# Nanobody variants against an HxlR-family regulator from Prevotella

A tryptophan on a helix was the most distinctive residue of this site on the target, an HxlR-family transcriptional regulator from Prevotella. The starting nanobody placed CDR1 and CDR3 around that ring, while CDR2 met a glutamate near the target's C-terminus.

Target sequence: MVTDPLFPTCPIRNVLARICRPDTLWIIQLLGASGSKGYNTLLRDVPESELSDSLQVLIQDEIITEKAGKYALSTTGKELFPLVTSLITWCNEHLN

Starting nanobody: QLQLVESGGGLVQAGGSMRLSCAASRNILFIRVGWHRQAPGKQRELVAKIRTSKLDYADSVKGRFTISRDNTKNTVYLQMNSLKVEDTAVYYCAAENILLGESYWGQGTQVTVSS

Predicted structure:
């Protein structure tokens, strides 16, 4: 669990530190857009050095579930998905 | 990893038209896509790019080239009209996942404009 060392009890900062990482946001987008995926399929889109840790964070926070070797968005993850999509879209449009 | 394959290049007379295609191996909906070109002895330059809705064109091609994409086919297009000899270059399809900090390039397709 990653916390902000200056504000360890702030809920918003702690969510940002765990969920709003490039790899975790991209995993949420992939699962929301395409449905459940296995580990090896996700490796095609996410660097191996980051994938295992990102999946564990998302499972621990109950954003994704694992069943029969496949990962899918939980109910909470499905609620988060349109926000993640909007953020990625805004970044694509406006950032350099 | 995302793979990009260009097609549609070749020889064309000045004033003519040509359409380049770039097939992506995966969904490109949330990825920036575009075309660059490199003429002999010159640096590679941006020709056209799609962000989400915003289109960016090099000044030298505005009004003559049109970039588009078909997300259902994972394909990016470059329609090139009123071609000039100075448009002669190797054209590269490019994609950028700004979230992951990753860039992807095709192998290029030659466009030669003869006078």
């Amino acid at each position: 669990m990653v916390t902000d060392p200056l504000f360890p009890t702030c809920p918003i900062r702690n969510v940002l530190a765990r969920i709003c990482r490039p790899d975790t946001l991209w995993i949420i987008q992939l699962l929301g857009a395409s449905g459940s995926k296995g580990y090896n399929t996700l490796l095609r889109d996410v660097p191996e050095s980051e994938l295992s840790d990102s999946l564990q964070v998302l499972i621990q926070d109950e954003i994704i579930t694992e069943k029969a070797g496949k990962y899918a968005l939980s109910t909470t993850g499905k609620e988060l998905f349109p926000l993640v999509t909007s953020l990625i879209t805004w970044c694509n449009e406006h950032l350099n | 990893q995302l793979q990009l394959v260009e097609s549609g290049g070749g020889l064309v007379q000045a004033g003519g038209s040509m359409r380049l295609s770039c097939a992506a191996s995966r969904n490109i909906l949330f990825i920036r896509v575009g075309w660059h070109r490199q003429a002999p002895g010159k640096q590679r330059e941006l020709v056209a790019k799609i962000r989400t809705s915003k289109l960016d064109y090099a000044d030298s091609v505005k009004g003559r080239f049109t970039i588009s994409r078909d997300n259902t086919k994972n394909t990016v297009y470059l329609q090139m009209n009123s071609l000039k000899v100075e448009d002669t270059a190797v054209y590269y399809c490019a994609a950028e996942n700004i979230l992951l900090g990753e860039s992807y390039w095709g192998q290029g397709t030659q466009v030669t404009v003869s006078s």

All structures and effects on binding came from computation, and none was measured. Numbering runs sequentially along each chain rather than by an antibody scheme, and every replacement was made in the binder.

## Round 1

p.Leu29Glu + p.Ile31Tyr was evaluated against the starting design, and the predicted effect on binding was favorable. In CDR1, neither leucine nor glutamate at position 29 held a steady target contact. Tyr31 lay against target Trp26, as isoleucine had. An aromatic partner may suit that ring, but neither replacement was tested alone. Both were carried forward.

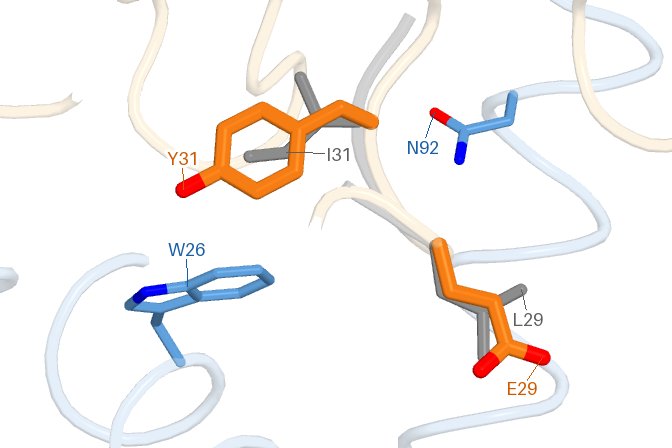
p.Leu29Glu + p.Ile31Tyr with target Trp26 and Asn92, showing old side chains in gray, new ones in orange and target residues in blue. Throughout, dashed lines are the polar contacts of just the one model drawn; the discussion ignores those that don't recur across predictions.

## Round 2

p.Thr52Arg + p.Ser53Tyr + p.Asn97Ser was a large predicted regression from the best design so far. Binder Thr52 and Ser53 had hydrogen-bonded to target Glu93, and binder Asn97 had touched target Trp26. The variant could not be placed reliably, so crowding in CDR2 was only a possible cause.

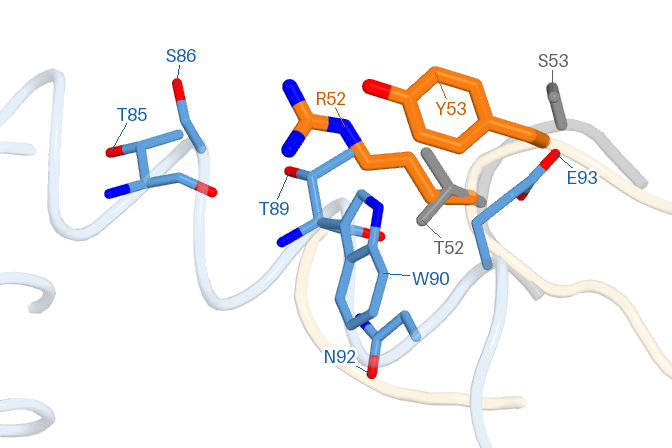
p.Thr52Arg + p.Ser53Tyr laid onto the earlier pose, near target Thr89, Asn92 and Glu93.

## Round 3

When p.Tyr31Ile + p.Lys54Asn + p.Leu99Phe was introduced, predicted binding was greatly weakened. Binder Leu99 had nestled among target Pro22, Leu25, Trp26 and Ile88, while binder Tyr31 and Lys54 had met target Trp26 and Glu93, respectively. No dependable structure emerged to show which disturbance mattered.

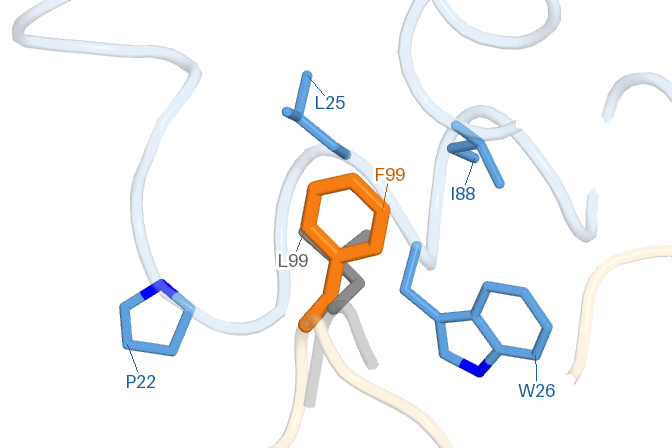
p.Leu99Phe with target Pro22, Leu25, Trp26 and Ile88.

## Round 4

p.Leu100Met was evaluated, and the computed call was neutral. Like leucine, methionine at this CDR3 position rested on target Pro22, Asp23 and Trp26, suggesting that either hydrophobic chain could cover the patch. Leucine was retained.

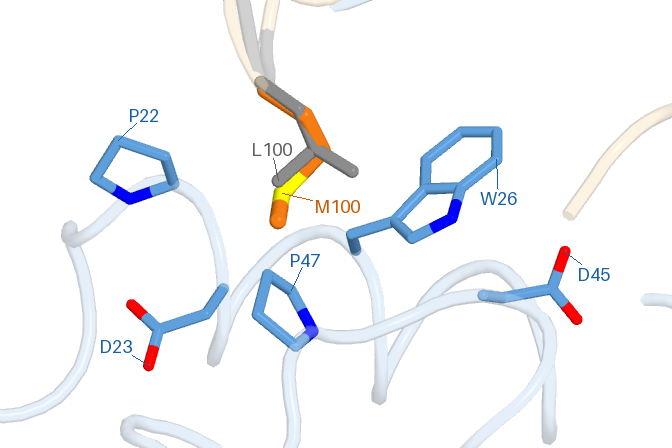
p.Leu100Met with target Pro22, Asp23 and Trp26.

## Round 5

p.Phe30Leu was a predicted improvement on the best design so far. The CDR1 leucine kept contact with target Trp26 and Gln29, touched Ile88 in place of Thr85, and preserved the backbone hydrogen bond to Asn92. A compact aliphatic chain may fit between these helices better than a ring. It was carried forward, although CDR2 lost some hydrogen bonds.

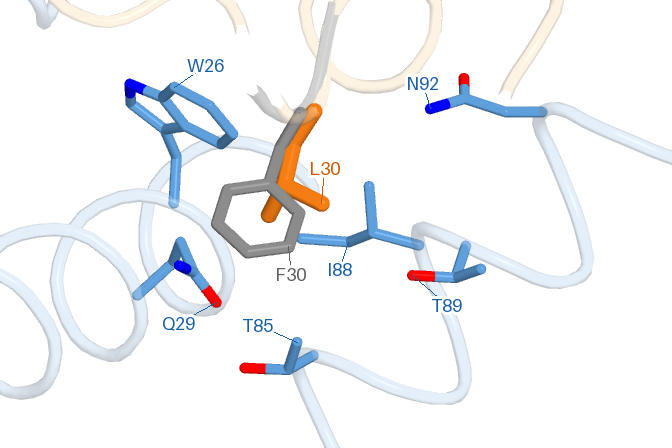
p.Phe30Leu with target Trp26, Gln29, Thr85 and Ile88.

## Round 6

With p.Asn97Phe introduced, modelled binding was weakened. The CDR3 asparagine had only grazed target Trp26. Phenylalanine pressed against it, but binder Leu30 and Tyr31 lost their own contacts there, so the new ring may have competed with CDR1 for the tryptophan.

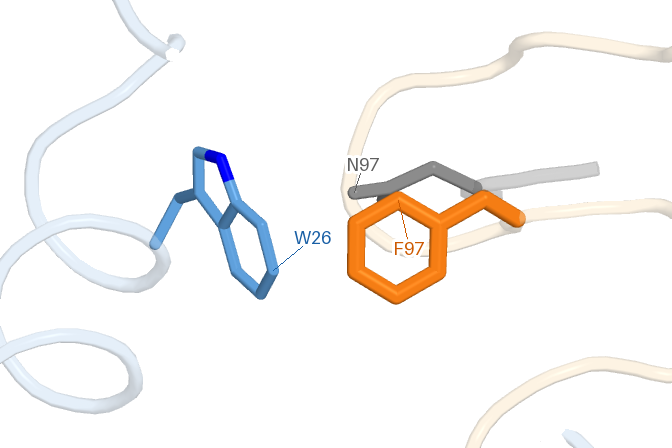
p.Asn97Phe with target Trp26.

## Round 7

p.Leu30Phe + p.Leu100Ile was assessed, and the prediction was unfavorable. Phenylalanine added contact with target Thr85, while isoleucine exchanged target Pro22 for Pro47. Binder Leu99 also lost target Pro22. The result agreed with round 5, although isoleucine's share could not be separated.

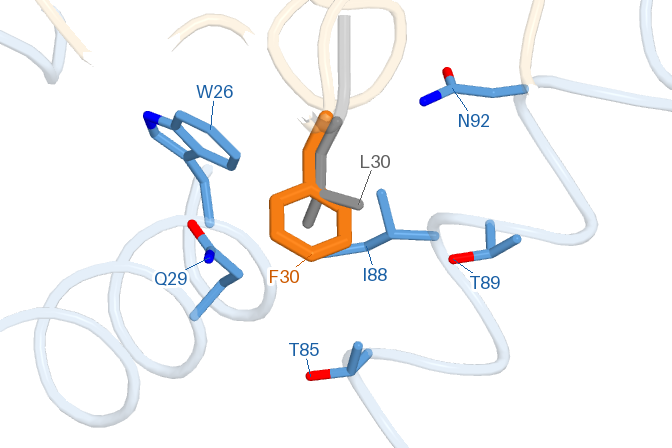
p.Leu30Phe with target Trp26, Gln29, Thr85 and Ile88.

## Round 8

p.Ile98Ser registered as a regression in predicted binding. The CDR3 isoleucine had leaned on target Cys91 and Asn92, whereas serine offered a hydrogen bond to Asn92. That bond apparently did not repay the loss of nonpolar packing.

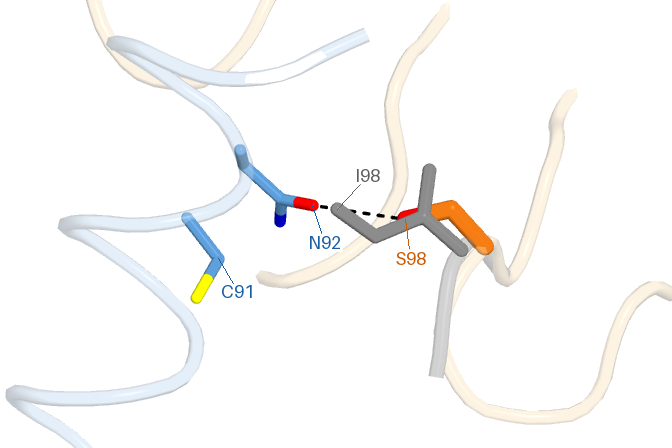
p.Ile98Ser with target Cys91 and Asn92.

## Round 9

When p.Ser53Asn was introduced, predicted binding was essentially unchanged. Asparagine reproduced serine's backbone and side-chain hydrogen bonds to target Glu93, which may explain the tolerance, though its CDR2 neighbors lost some contact with that glutamate. Serine stayed.

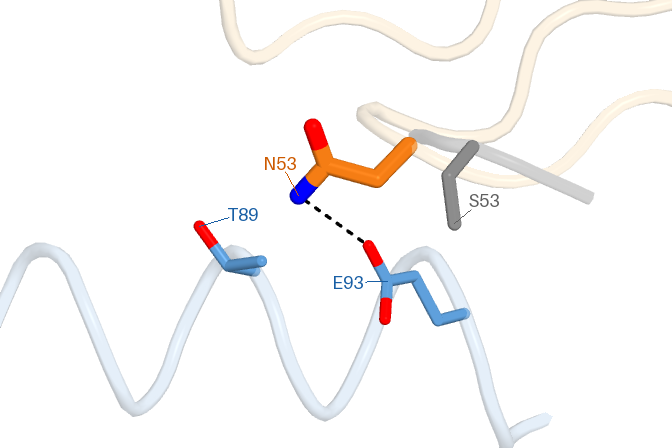
p.Ser53Asn with target Thr89 and Glu93.

## Round 10

For p.Arg26Leu + p.Leu30Tyr + p.Leu99Phe, the computed call was unfavorable. Leucine at binder position 26 touched target Arg44 and Asp45 but could not keep arginine's salt bridge to Asp45. Tyrosine added target Thr85, and phenylalanine left target Pro22 and Trp26 for Leu87 and Cys91. Any of these changes could have contributed.

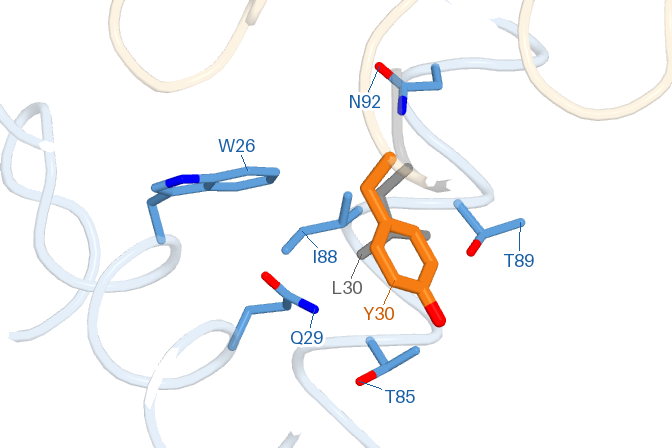
p.Leu30Tyr with target Trp26, Gln29, Thr85 and Ile88.

## Round 11

p.Leu30Ser + p.Ser53Ile + p.Leu99Trp marked a steep predicted regression. Binder Ser30 hydrogen-bonded to target Gln29 but no longer reached Ile88, and binder Ile53 gave up the side-chain hydrogen bond to target Glu93. The new tryptophan kept leucine's partners and added target Leu87 and Cys91, yet that wider coverage did not rescue the combination.

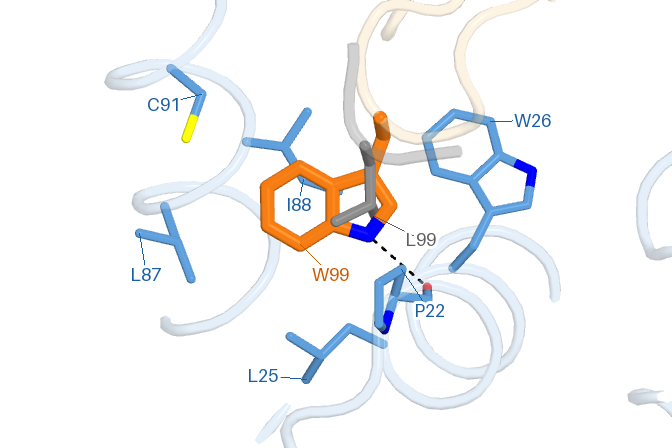
p.Leu99Trp with target Pro22, Leu25, Trp26, Leu87, Ile88 and Cys91.

## Round 12

Introducing p.Leu30Arg + p.Arg51Lys + p.Leu100Trp sharply weakened modelled binding. Both leucines had bordered target Trp26, and binder Arg51 had engaged target Asn92 and Glu93. Charge or bulk beside the target's tryptophan may have been costly, but the variant's placement was too uncertain to tell.

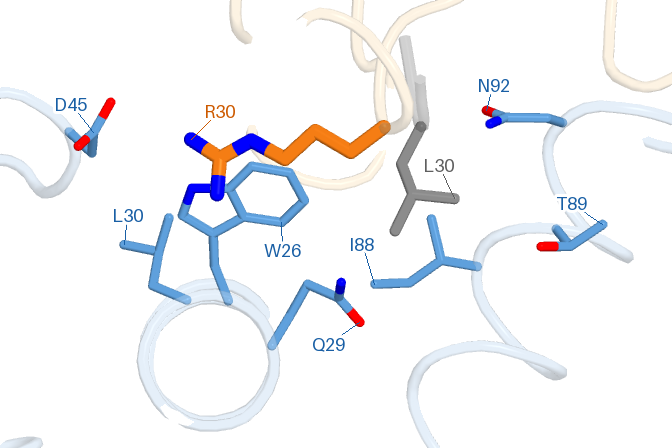
p.Leu30Arg laid onto the earlier pose, near target Trp26, Gln29 and Ile88.

## Round 13

p.Ser53Thr + p.Asn97Asp + p.Glu102Arg was evaluated, and the prediction was strongly unfavorable. Threonine kept the hydrogen bonds to target Glu93, and aspartate, like asparagine, hardly reached target Trp26. Binder position 102 went from brushing target Pro47 to bonding with the Asp45 backbone, while binder Arg26 lost its salt bridge there. The arginines may have competed.

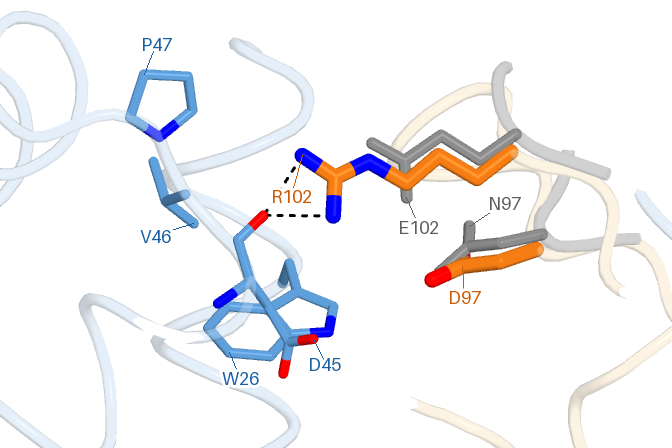
p.Asn97Asp + p.Glu102Arg with target Trp26, Asp45 and Pro47.

## Round 14

p.Tyr31Ser + p.Ser53Arg was a predicted step back from the best design so far. Binder positions 30 and 31 both lost contact with target Trp26. Despite its complementary charge, the arginine kept only the backbone hydrogen bond to target Glu93. Either loss could have mattered.

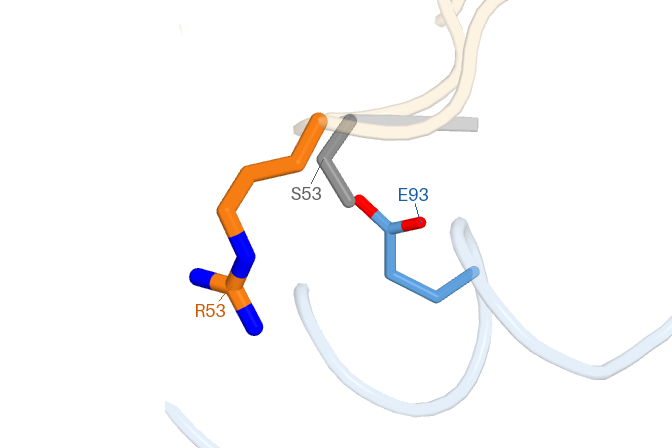
p.Ser53Arg with target Glu93.

## Round 15

When p.Tyr31Met + p.Arg32Tyr + p.Leu100Arg was introduced, expected binding became far weaker. Binder Arg32 had hydrogen-bonded to the target backbone at Cys91, Asn92 and Leu95, a network that tyrosine would struggle to copy. Binder Tyr31 and Leu100 had flanked target Trp26. Without a trustworthy pose, the new contacts remained unknown.

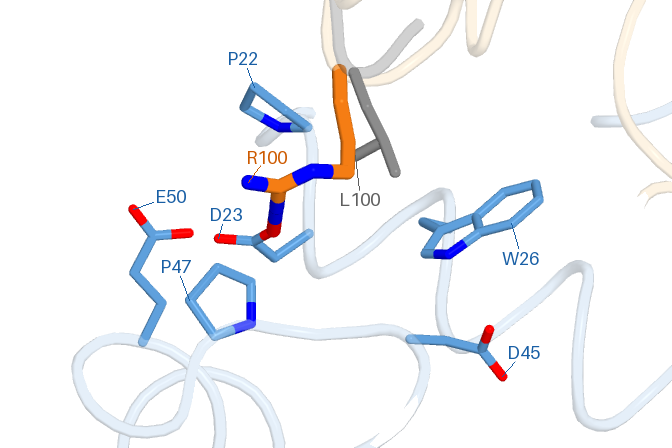
p.Leu100Arg with target Pro22, Asp23 and Trp26.

## Round 16

p.Leu30Val + p.Thr52Ser + p.Leu100Met was assessed, and the computed call was favorable. Valine and methionine kept their predecessors' contacts around target Trp26. Serine stayed against target Thr89 and Glu93 and added a backbone hydrogen bond to the latter, while binder Arg51 regained a bond to target Asn96. Methionine alone had been neutral, hinting that the smaller residues helped, though neither was isolated. All three were carried forward.

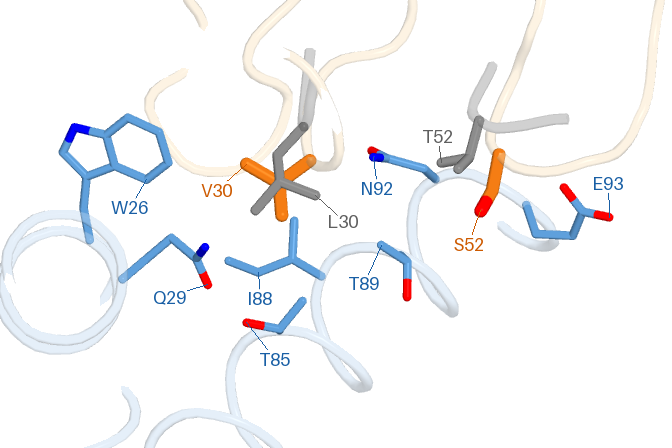
p.Leu30Val + p.Thr52Ser with target Trp26, Gln29, Ile88, Thr89 and Glu93.

## Round 17

p.Val30Phe + p.Ser52Thr + p.Ile98Val amounted to a large predicted regression. Phenylalanine left target Trp26 and Ile88 for Thr85, and threonine lost its packing against target Glu93 while keeping the backbone bond. Binder Val98 lost target Cys91 and scarcely met Asn92. Looser packing across all three loops was a plausible cause.

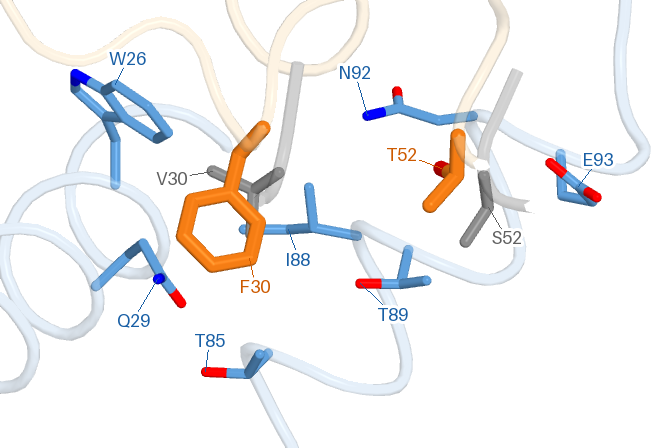
p.Val30Phe + p.Ser52Thr with target Trp26, Thr85, Ile88, Thr89 and Glu93.

## Round 18

With p.Tyr31Asp + p.Lys54Arg + p.Glu102Arg introduced, predicted binding was weakened. Aspartate lost tyrosine's contact with target Trp26, and binder Arg54 largely let go of target Glu93. Binder position 102, previously without a steady partner, formed a salt bridge to target Asp45 as binder Arg26 lost its own, again suggesting competition.

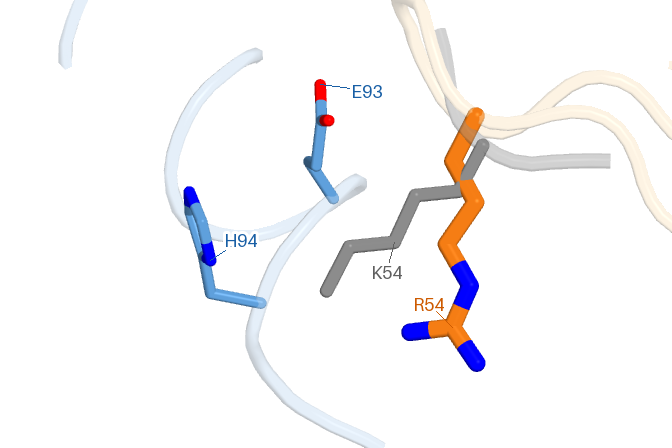
p.Lys54Arg with target Glu93 and His94.

## The resulting design

The round 16 variant was the overall best, with far better predicted binding than the start and a confidently modelled interface. It carried p.Leu29Glu + p.Phe30Val + p.Ile31Tyr + p.Thr52Ser + p.Leu100Met.

Final nanobody: QLQLVESGGGLVQAGGSMRLSCAASRNIEVYRVGWHRQAPGKQRELVAKIRSSKLDYADSVKGRFTISRDNTKNTVYLQMNSLKVEDTAVYYCAAENILMGESYWGQGTQVTVSS

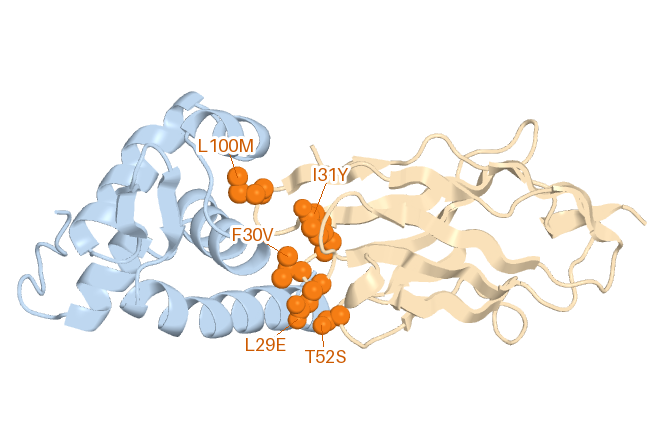
The final complex, with the target pale blue, the binder pale orange and side chains that differ from the start as orange spheres.

## What this target wants from a binder

Around target Trp26, the predictions favored moderately sized hydrophobic side chains on the binder: valine or leucine at 30, leucine at 99, and leucine or methionine at 100, alongside Tyr31. They also favored binder Ile98 against target Cys91 and Asn92. Single replacements argued against phenylalanine at 30 or 97 and serine at 98.

At the target's C-terminal end, the favored arrangement was polar. Binder Arg32 and Arg51 bonded to the target backbone, while Ser52, serine or asparagine at 53, and Lys54 held target Glu93. Elsewhere, binder Arg26 paired with target Asp45.

On the weaker evidence of combined replacements, the predictions favored avoiding aromatics at binder position 99, charges at 30, 31 or 100, bulky residues at 52 and 53, and a rival arginine at 102.